An arginine on a loop of the PDZ domain of human Ligand of Numb protein X 2 offers a binder both a positive charge to pair with and a long side chain to lean against.

Target sequence: HITVKKEPHESLGMTVAGGRGSKSGELPIFVTSVPPHGCLARDGRIKRGDVLLNINGIDLTNLSHSEAVAMLKASAASPAVALKALE

Starting design, a 66-residue helical minibinder: PSEPERLRALVERDPRAGIDAFFDVMDRRAEEIRAEAEGEDDFDRRFAEMAEPALEVMALYWRMRQ

The predicted pose of the binder on its target:
């Protein structure tokens, strides 16, 4: 479990894939990239390939890709982002 | 063979190398899509469509990590 401080409304600086209900089956939300100029890259603990379970208290394990992206964007409005991930 | 098929074959042969190649491809495709996308929502949609056929590679990798 990690908490990353950021500027308000700064994007998280990561891309994700997966999600419930994809044509490839039910997959977790996982990190595909962490661009080098983002807050998560500055922190360094989140890596591509990590499975995201929770962001700011919001459970990501049963969301579609679009729902998860919406939750991630909403959480990016906060000056702090608390993530729970599996490596 | 297509790029997803090559990645799947590489993951089967050398999982570490395969997953690294998979994420490198994902990064490259994301950059290409960002150059063409009109706004963040358009990027998200195009990226999800691009990634969908390649998700089997990630699923294979996770099974092999056990």
């Amino acid at each position: 479990h990690i908490t990353v401080k950021k500027e308000p409304h700064e994007s998280l600086g990561m891309t994700v894939a997966g999600g419930r209900g994809s044509k490839s089956g039910e997959l977790p939300i996982f990190v595909t990239s962490v661009p080098p100029h983002g807050c998560l890259a500055r922190d360094g603990r989140i890596k591509r390939g990590d499975v995201l379970l929770n962001i700011n208290g919001i459970d990501l394990t049963n969301l579609s890709h679009s729902e998860a992206v919406a939750m991630l964007k909403a959480s990016a409005a906060s000056p702090a982002v608390a993530l729970k991930a599996l490596e | 063979p297509s790029e997803p098929e090559r990645l799947r074959a590489l993951v089967e042969r050398d999982p570490r190398a395969g997953i690294d190649a998979f994420f490198d491809v994902m990064d490259r495709r994301a950059e290409e899509i960002r150059a063409e996308a009109e706004g963040e929502d358009d990027f998200d949609r195009r990226f999800a469509e691009m990634a969908e056929p390649a998700l089997e590679v990630m699923a294979l990798y996770w099974r092999m990590r056990q």

All structures and binding effects here are computed, not measured.

That arginine, target Arg48, forms salt bridges with Asp24 and Asp27 on the binder's second helix. The binder's third helix runs from target Lys73, past the Ser22–Ser24 loop, to strand residue Phe30. Each variant is built on the template, meaning the best design so far, and all mutations are in the binder.

## Variant 1

Asp20→Arg reverses a charge at the edge of target Arg48, and Met58→Arg replaces a side chain resting on target Phe30. Relative to the template, the pair weakens the predicted association. No reliable pose emerges. Repulsion from Arg48 or a charge beside the Phe30 ring could be responsible.

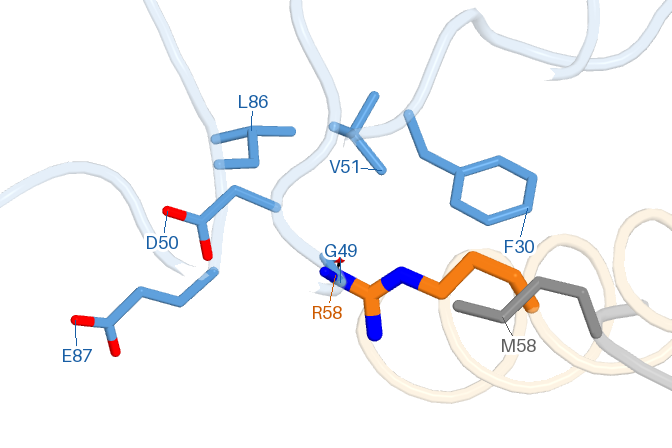
Met58→Arg near target Phe30 and Val51, with the old side chain gray, the new one orange and target residues blue. Throughout, dashed lines are the polar contacts of just the one model drawn; some don't hold up in repeat predictions, and the text doesn't count them.

## Variant 2

Phe23→Trp enlarges a ring nestled among target Phe30, Thr32, Arg48 and Gly49, while Glu52→Trp replaces a hydrogen-bonding partner of the target's Ser22–Ser24 loop. When both are introduced, the modelled complex is weaker. Its geometry is uncertain, but crowding and lost hydrogen bonds are plausible causes.

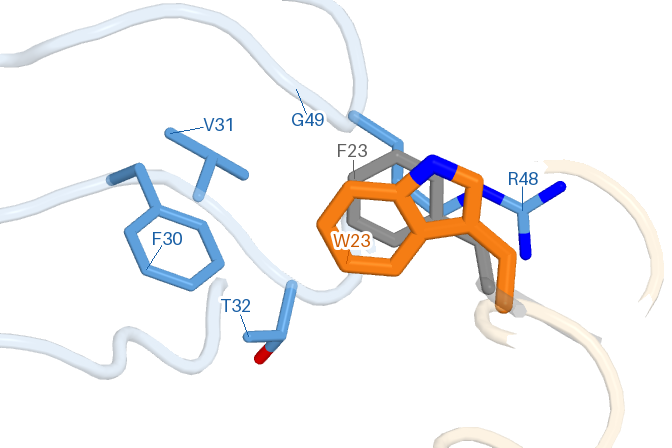
Phe23→Trp beside target Phe30, Thr32 and Arg48.

## Variant 3

Phe23→Asp removes the same ring, and Leu55→Lys replaces a contact with target Leu27 and Phe30. These mutations are expected to make the binder inferior to the template. It cannot be placed with confidence, perhaps because charged groups suit these largely nonpolar contacts poorly.

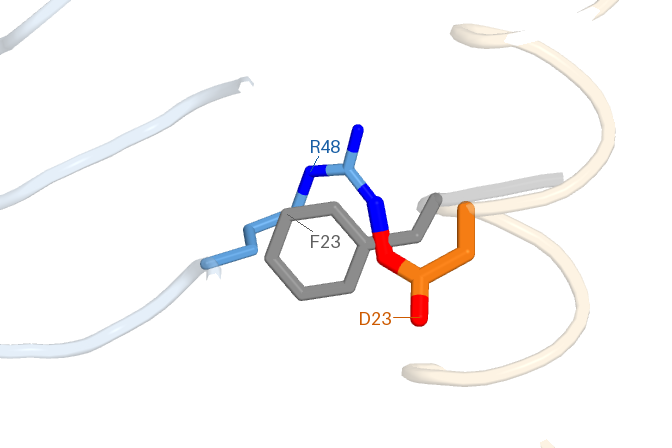
Phe23→Asp near target Arg48, with the old binder laid onto the new pose.

## Variant 4

Arg16→Glu changes a residue with no lasting target contact, Asp20→Arg one grazing target Arg48, and Met58→Tyr one lying on target Phe30. Together they leave the predicted association about the same. Tyr58 keeps the Phe30 contact, Arg20 still grazes Arg48 and Glu16 stays free. Arginine at 20 is tolerated here, which casts suspicion on Arg58 in variant 1.

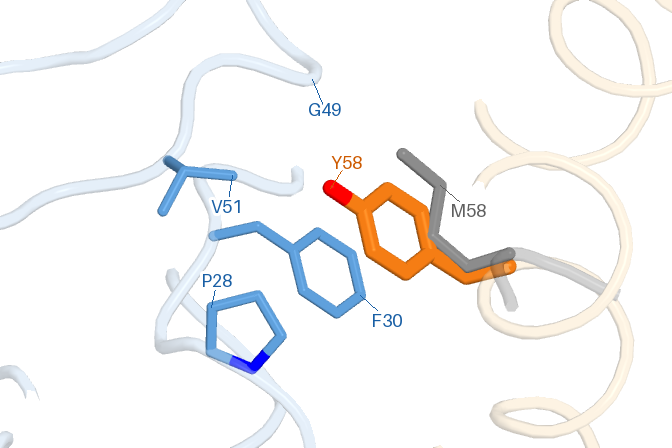
Met58→Tyr beside target Pro28, Phe30 and Gly49.

## Variant 5

Phe23→Gln removes the ring beside target Thr32 and Arg48, and Glu52→Asn shortens and neutralizes the partner of the target's serine-rich loop. With these amides, the computed complex is far weaker. No dependable pose is found; losing nonpolar packing and polar reach together may explain the drop.

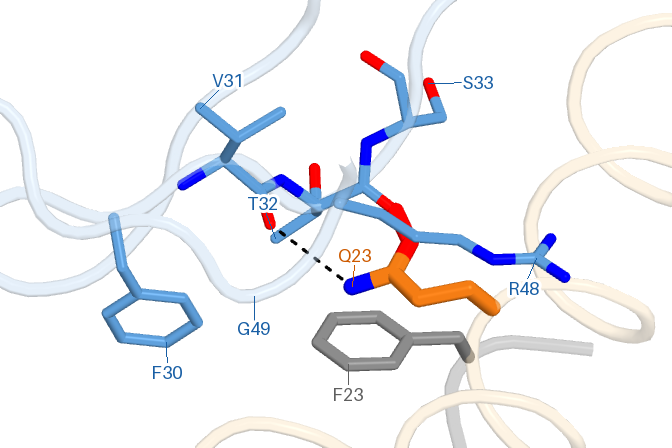
Phe23→Gln among target Phe30, Thr32 and Arg48.

## Variant 6

Asp20→Glu lengthens the acid near target Arg48, while Phe47→Tyr and Met58→Tyr alter contacts with target Thr32 and Phe30, respectively. Predicted binding is on par with the template. Glu20 gains a salt bridge to Arg48 and Tyr47 a hydrogen bond to Thr32, but binder Glu52 loses bonds to target Ser22 and Lys23, possibly offsetting the gains.

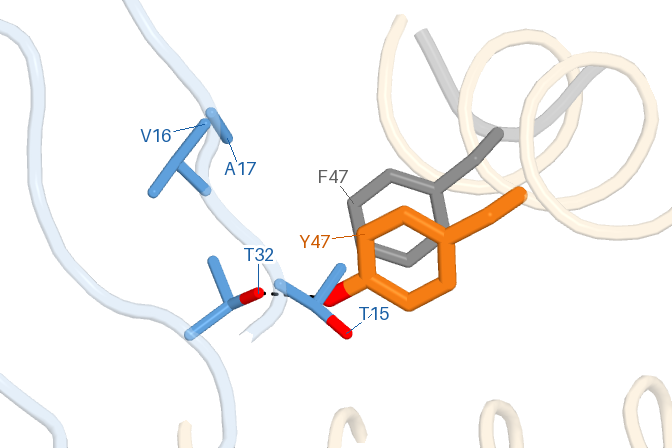
Phe47→Tyr beside target Thr15 and Thr32.

## Variant 7

Phe47→Tyr and Met58→Tyr, at target Thr32 and Phe30, now accompany Trp62→Arg, which removes a ring touching target Pro28, Phe30 and Val51. The set strengthens the predicted association and becomes the template.

Tyr47 hydrogen-bonds to Thr32, while Tyr58 stays on Phe30 and bonds to the backbone of target Gly49. Arg62 takes over from binder Arg65 in bonding to the backbone of target Glu87. The tyrosines brought no gain in variant 6, so Arg62 may matter, perhaps by leaving Tyr58 room to settle.

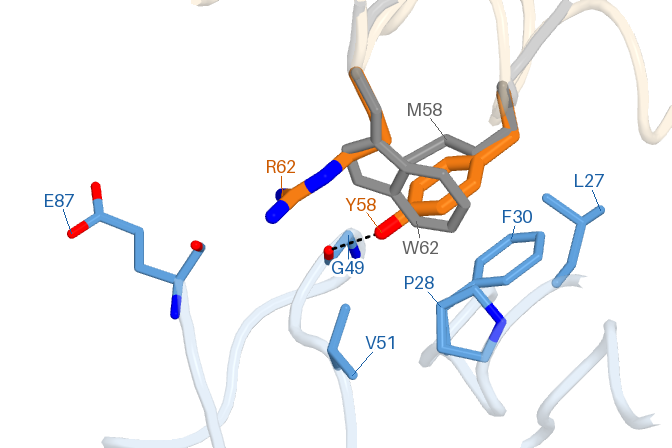
Trp62→Arg and Met58→Tyr near target Phe30, Gly49 and Glu87.

## Variant 8

Asp20→Glu extends the acid skirting target Arg48, and Glu52→Asp shortens the one bonded to the target's Ser22–Ser24 loop. When they are introduced, the modelled complex is essentially no different. Glu20 pairs with Arg48, whereas Asp52 keeps the bond to the Lys23 backbone but loses the one to Ser22. The effects may cancel, or both may be small.

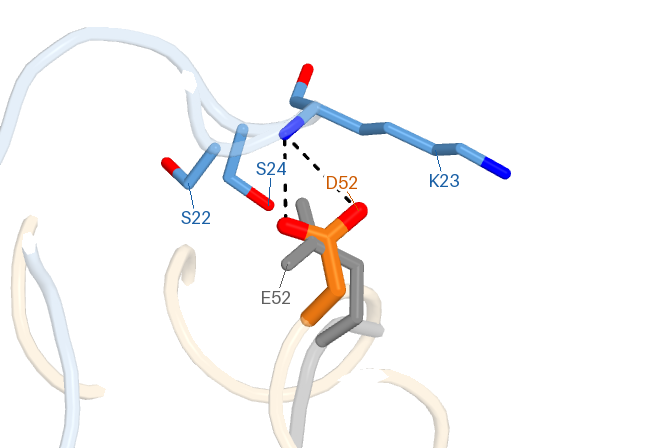
Glu52→Asp at target Ser22, Lys23 and Ser24.

## Variant 9

Asp20→Asn neutralizes the acid near target Arg48, Asp27→Glu lengthens a partner of target Ser33 and Arg48, and Arg62→Trp replaces the link to target Glu87. The binder is expected to match the template. Glu27 retains the salt bridge, and Trp62 lies against target Pro28 and Val51, which may compensate for lost hydrogen bonds.

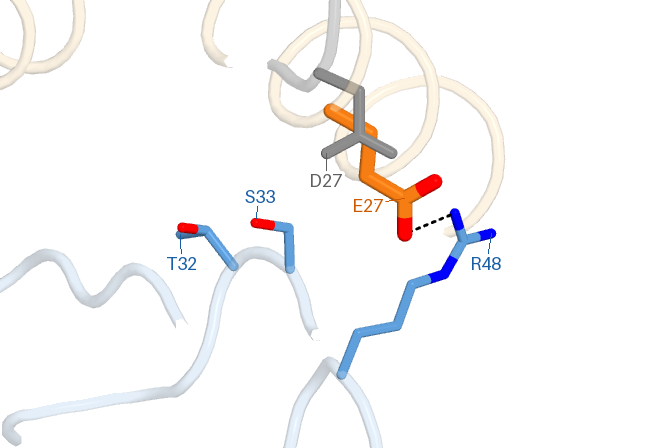
Asp27→Glu beside target Thr32, Ser33 and Arg48.

## Variant 10

Asp27→Glu, again at target Ser33 and Arg48, comes with Tyr58→Met, which removes the hydroxyl bonded to target Gly49. Relative to the template, the predicted association hardly changes. Glu27 still pairs with Arg48 and Met58 covers target Phe30, suggesting that the Ser33 and Gly49 hydrogen bonds are dispensable.

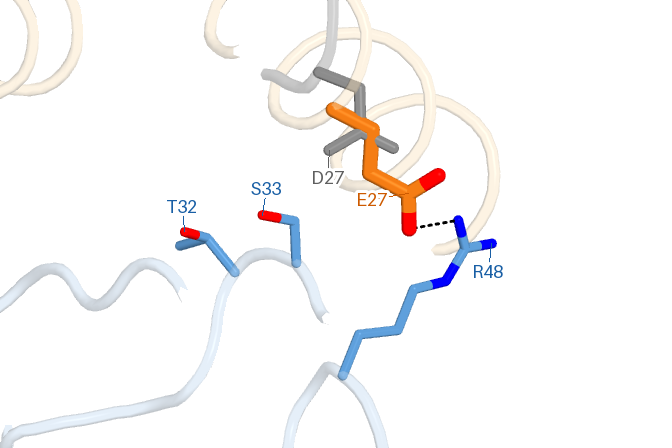
Asp27→Glu near target Ser33 and Arg48.

## Variant 11

Glu52→Asp shortens the acid at the target's Ser22–Ser24 loop, and Glu56→Pro replaces a residue just brushing Ser24. With both, the computed complex is tighter, and they are carried forward.

Asp52 bonds to Ser22 and the Lys23 backbone, while Pro56 sits against Ser24. Proline often disrupts helices, but here its compact ring may improve the fit to the loop. As Asp52 brought no gain in variant 8, proline is the likelier contributor, though it is not tested alone.

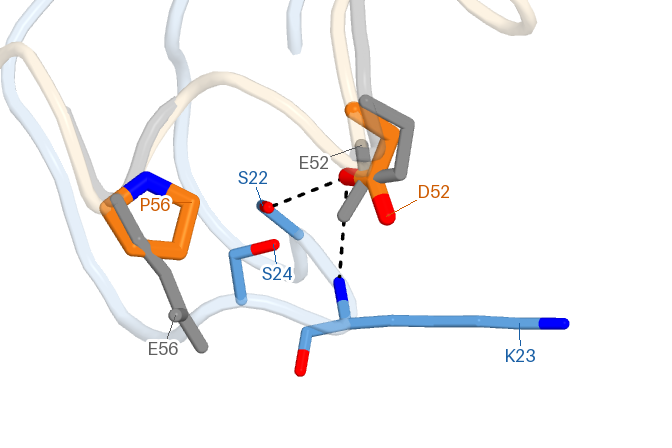
Glu52→Asp and Glu56→Pro at target Ser22, Lys23 and Ser24.

## Variant 12

Asp52→Glu lengthens the partner of target Ser22 and Lys23, and Arg62→Trp replaces a side chain now only skimming target Val51, Glu87 and their neighbors. In predicted binding, this variant is inferior to the template. Trp62 regains target Pro28 and Val51, but Tyr58 stops packing against target Gly49, and binder Asp20 loses a salt bridge that the template makes to target Arg48. Trp62 was tolerated in variant 9, so any cost probably depends on context.

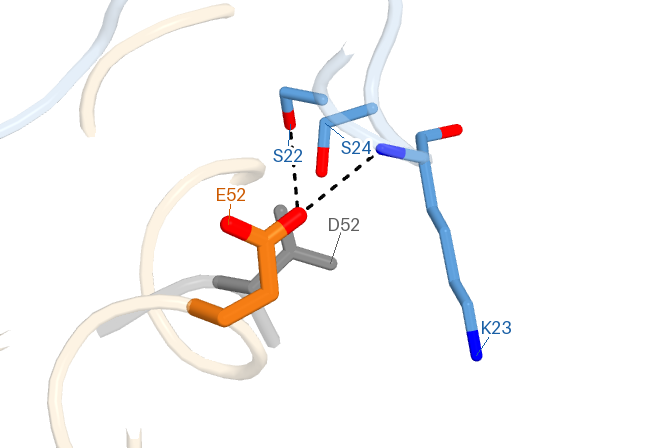
Asp52→Glu beside target Ser22, Lys23 and Ser24.

## Variant 13

Tyr47→Phe deletes the hydroxyl bonded to target Thr32, and Asp52→Glu again extends the loop-binding acid. The pair does not appreciably alter the modelled association. Phe47 rests on target Thr15 and Thr32, and Glu52 bonds along the target loop. Either ring and either acid appear acceptable, which points toward Trp62 as the liability in variant 12.

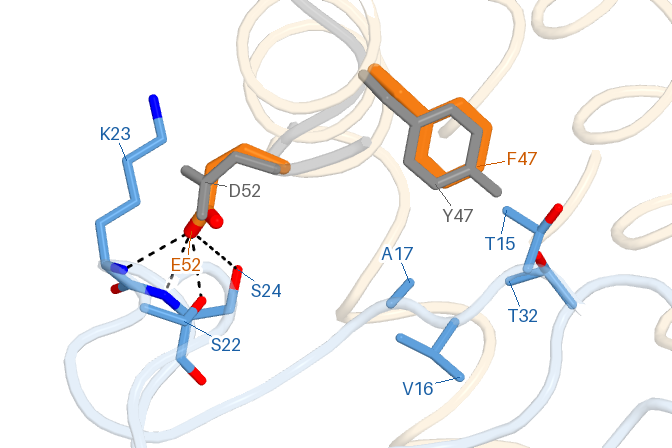
Asp52→Glu and Tyr47→Phe with target Thr15, Thr32 and Ser22–Ser24.

## Variant 14

Leu55→Val trims a side chain touching target Gly18, Leu27 and Phe30, while Arg65→Tyr replaces one in marginal contact with target Glu87. When they are introduced, the predicted complex is weaker. Val55 reaches only Leu27, and Tyr65 finds no stable partner. Valine is probably too short to cover this patch, although the mutations are not separated.

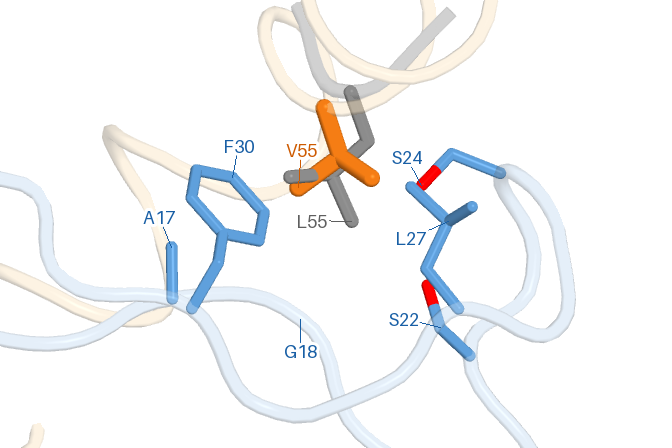
Leu55→Val among target Gly18, Leu27 and Phe30.

## Variant 15

Asp27→Tyr removes an acid paired with target Arg48, Ala51→Phe adds bulk next to target Ala17, and Tyr58→Leu replaces the ring on target Phe30 and Gly49. The binder is expected to be far inferior to the template. Its placement is unresolved, so a clash at position 51 and loss of the salt bridge remain guesses.

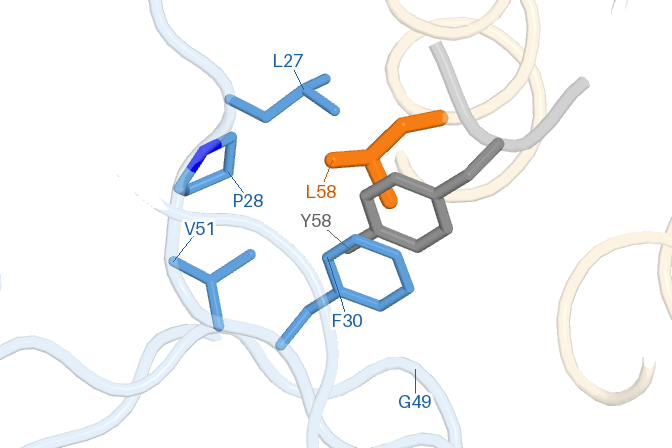
Tyr58→Leu near target Phe30, Gly49 and Val51.

## Variant 16

Arg8→Tyr in the first helix and Ala54→Phe in the third change residues with no persistent target contact. Relative to the template, they greatly strengthen the predicted association, and both are kept.

Neither new ring engages the target. Elsewhere, binder Asp27 regains its bond to target Ser33 and Tyr47 meets target Thr15, while Asp52 loses its bond to target Ser22. These shifts do not explain so large a gain. One or both rings might brace the binder's own fold.

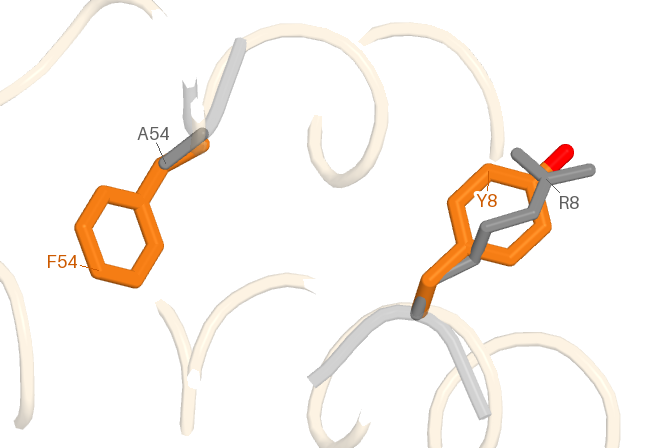
Arg8→Tyr and Ala54→Phe, with no target residue close enough to be drawn.

## Variant 17

Phe23→Ser removes the ring against target Thr32, Arg48 and Gly49, and Asp41→Glu lengthens an acid paired with target Lys73. With these mutations, the modelled complex is weaker. The binder shifts, Ser23 misses Gly49, and neither Glu41 nor binder Asp44 pairs with Lys73. Every variant replacing Phe23 fares worse, suggesting that its ring helps seat the binder, though it never changes alone.

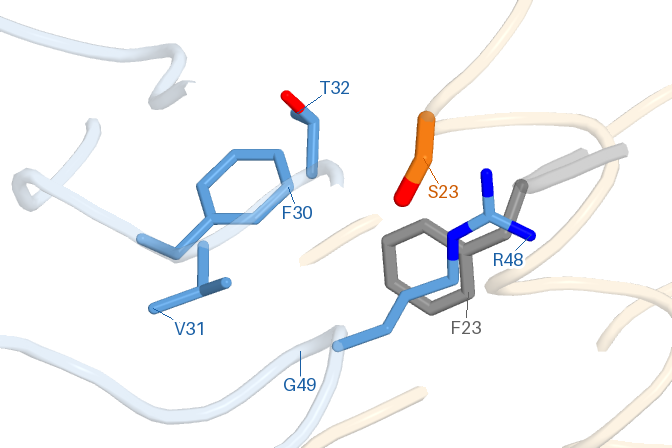
Phe23→Ser beside target Thr32, Arg48 and Gly49.

## What the predictions favor

The best design is variant 16, predicted to bind far better than the start. It carries Arg8→Tyr, Phe47→Tyr, Glu52→Asp, Ala54→Phe, Glu56→Pro, Met58→Tyr and Trp62→Arg.

Final sequence: PSEPERLYALVERDPRAGIDAFFDVMDRRAEEIRAEAEGEDDFDRRYAEMADPFLPVYALYRRMRQ

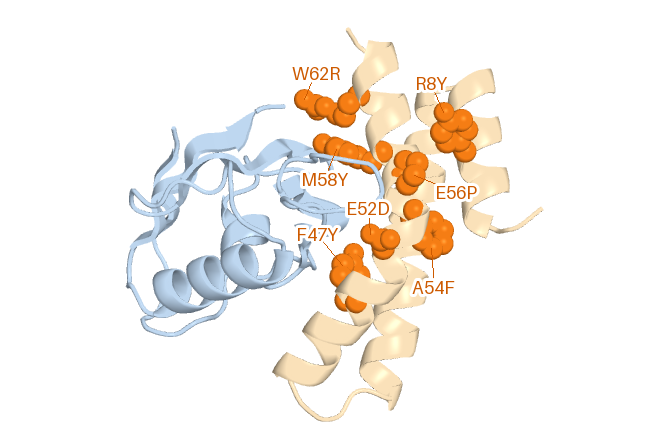
The final complex, with the target pale blue, the binder pale orange and side chains that differ from the start as orange spheres.

The predictions favor a nonpolar center: binder Phe23 against target Thr32, Arg48 and Gly49, Leu55 across target Gly18, Leu27 and Phe30, tyrosine or methionine at 58 on Phe30, and tyrosine or phenylalanine at 47 by Thr32. Acids surround it, with binder Asp20 and Asp24 meeting target Arg48, binder Glu40, Asp41 and Asp44 meeting target Lys73, and either acid serving at 27 and 52. Pro56 against target Ser24, Arg62 near target Glu87, and the pair Tyr8 and Phe54 outside the interface all belong to favored combinations.

The changes to avoid, each seen only alongside others, are replacing Phe23 with a polar or larger residue, shortening or charging Leu55, putting arginine at 58, adding bulk at 51, and giving up the acids at 27 and 52.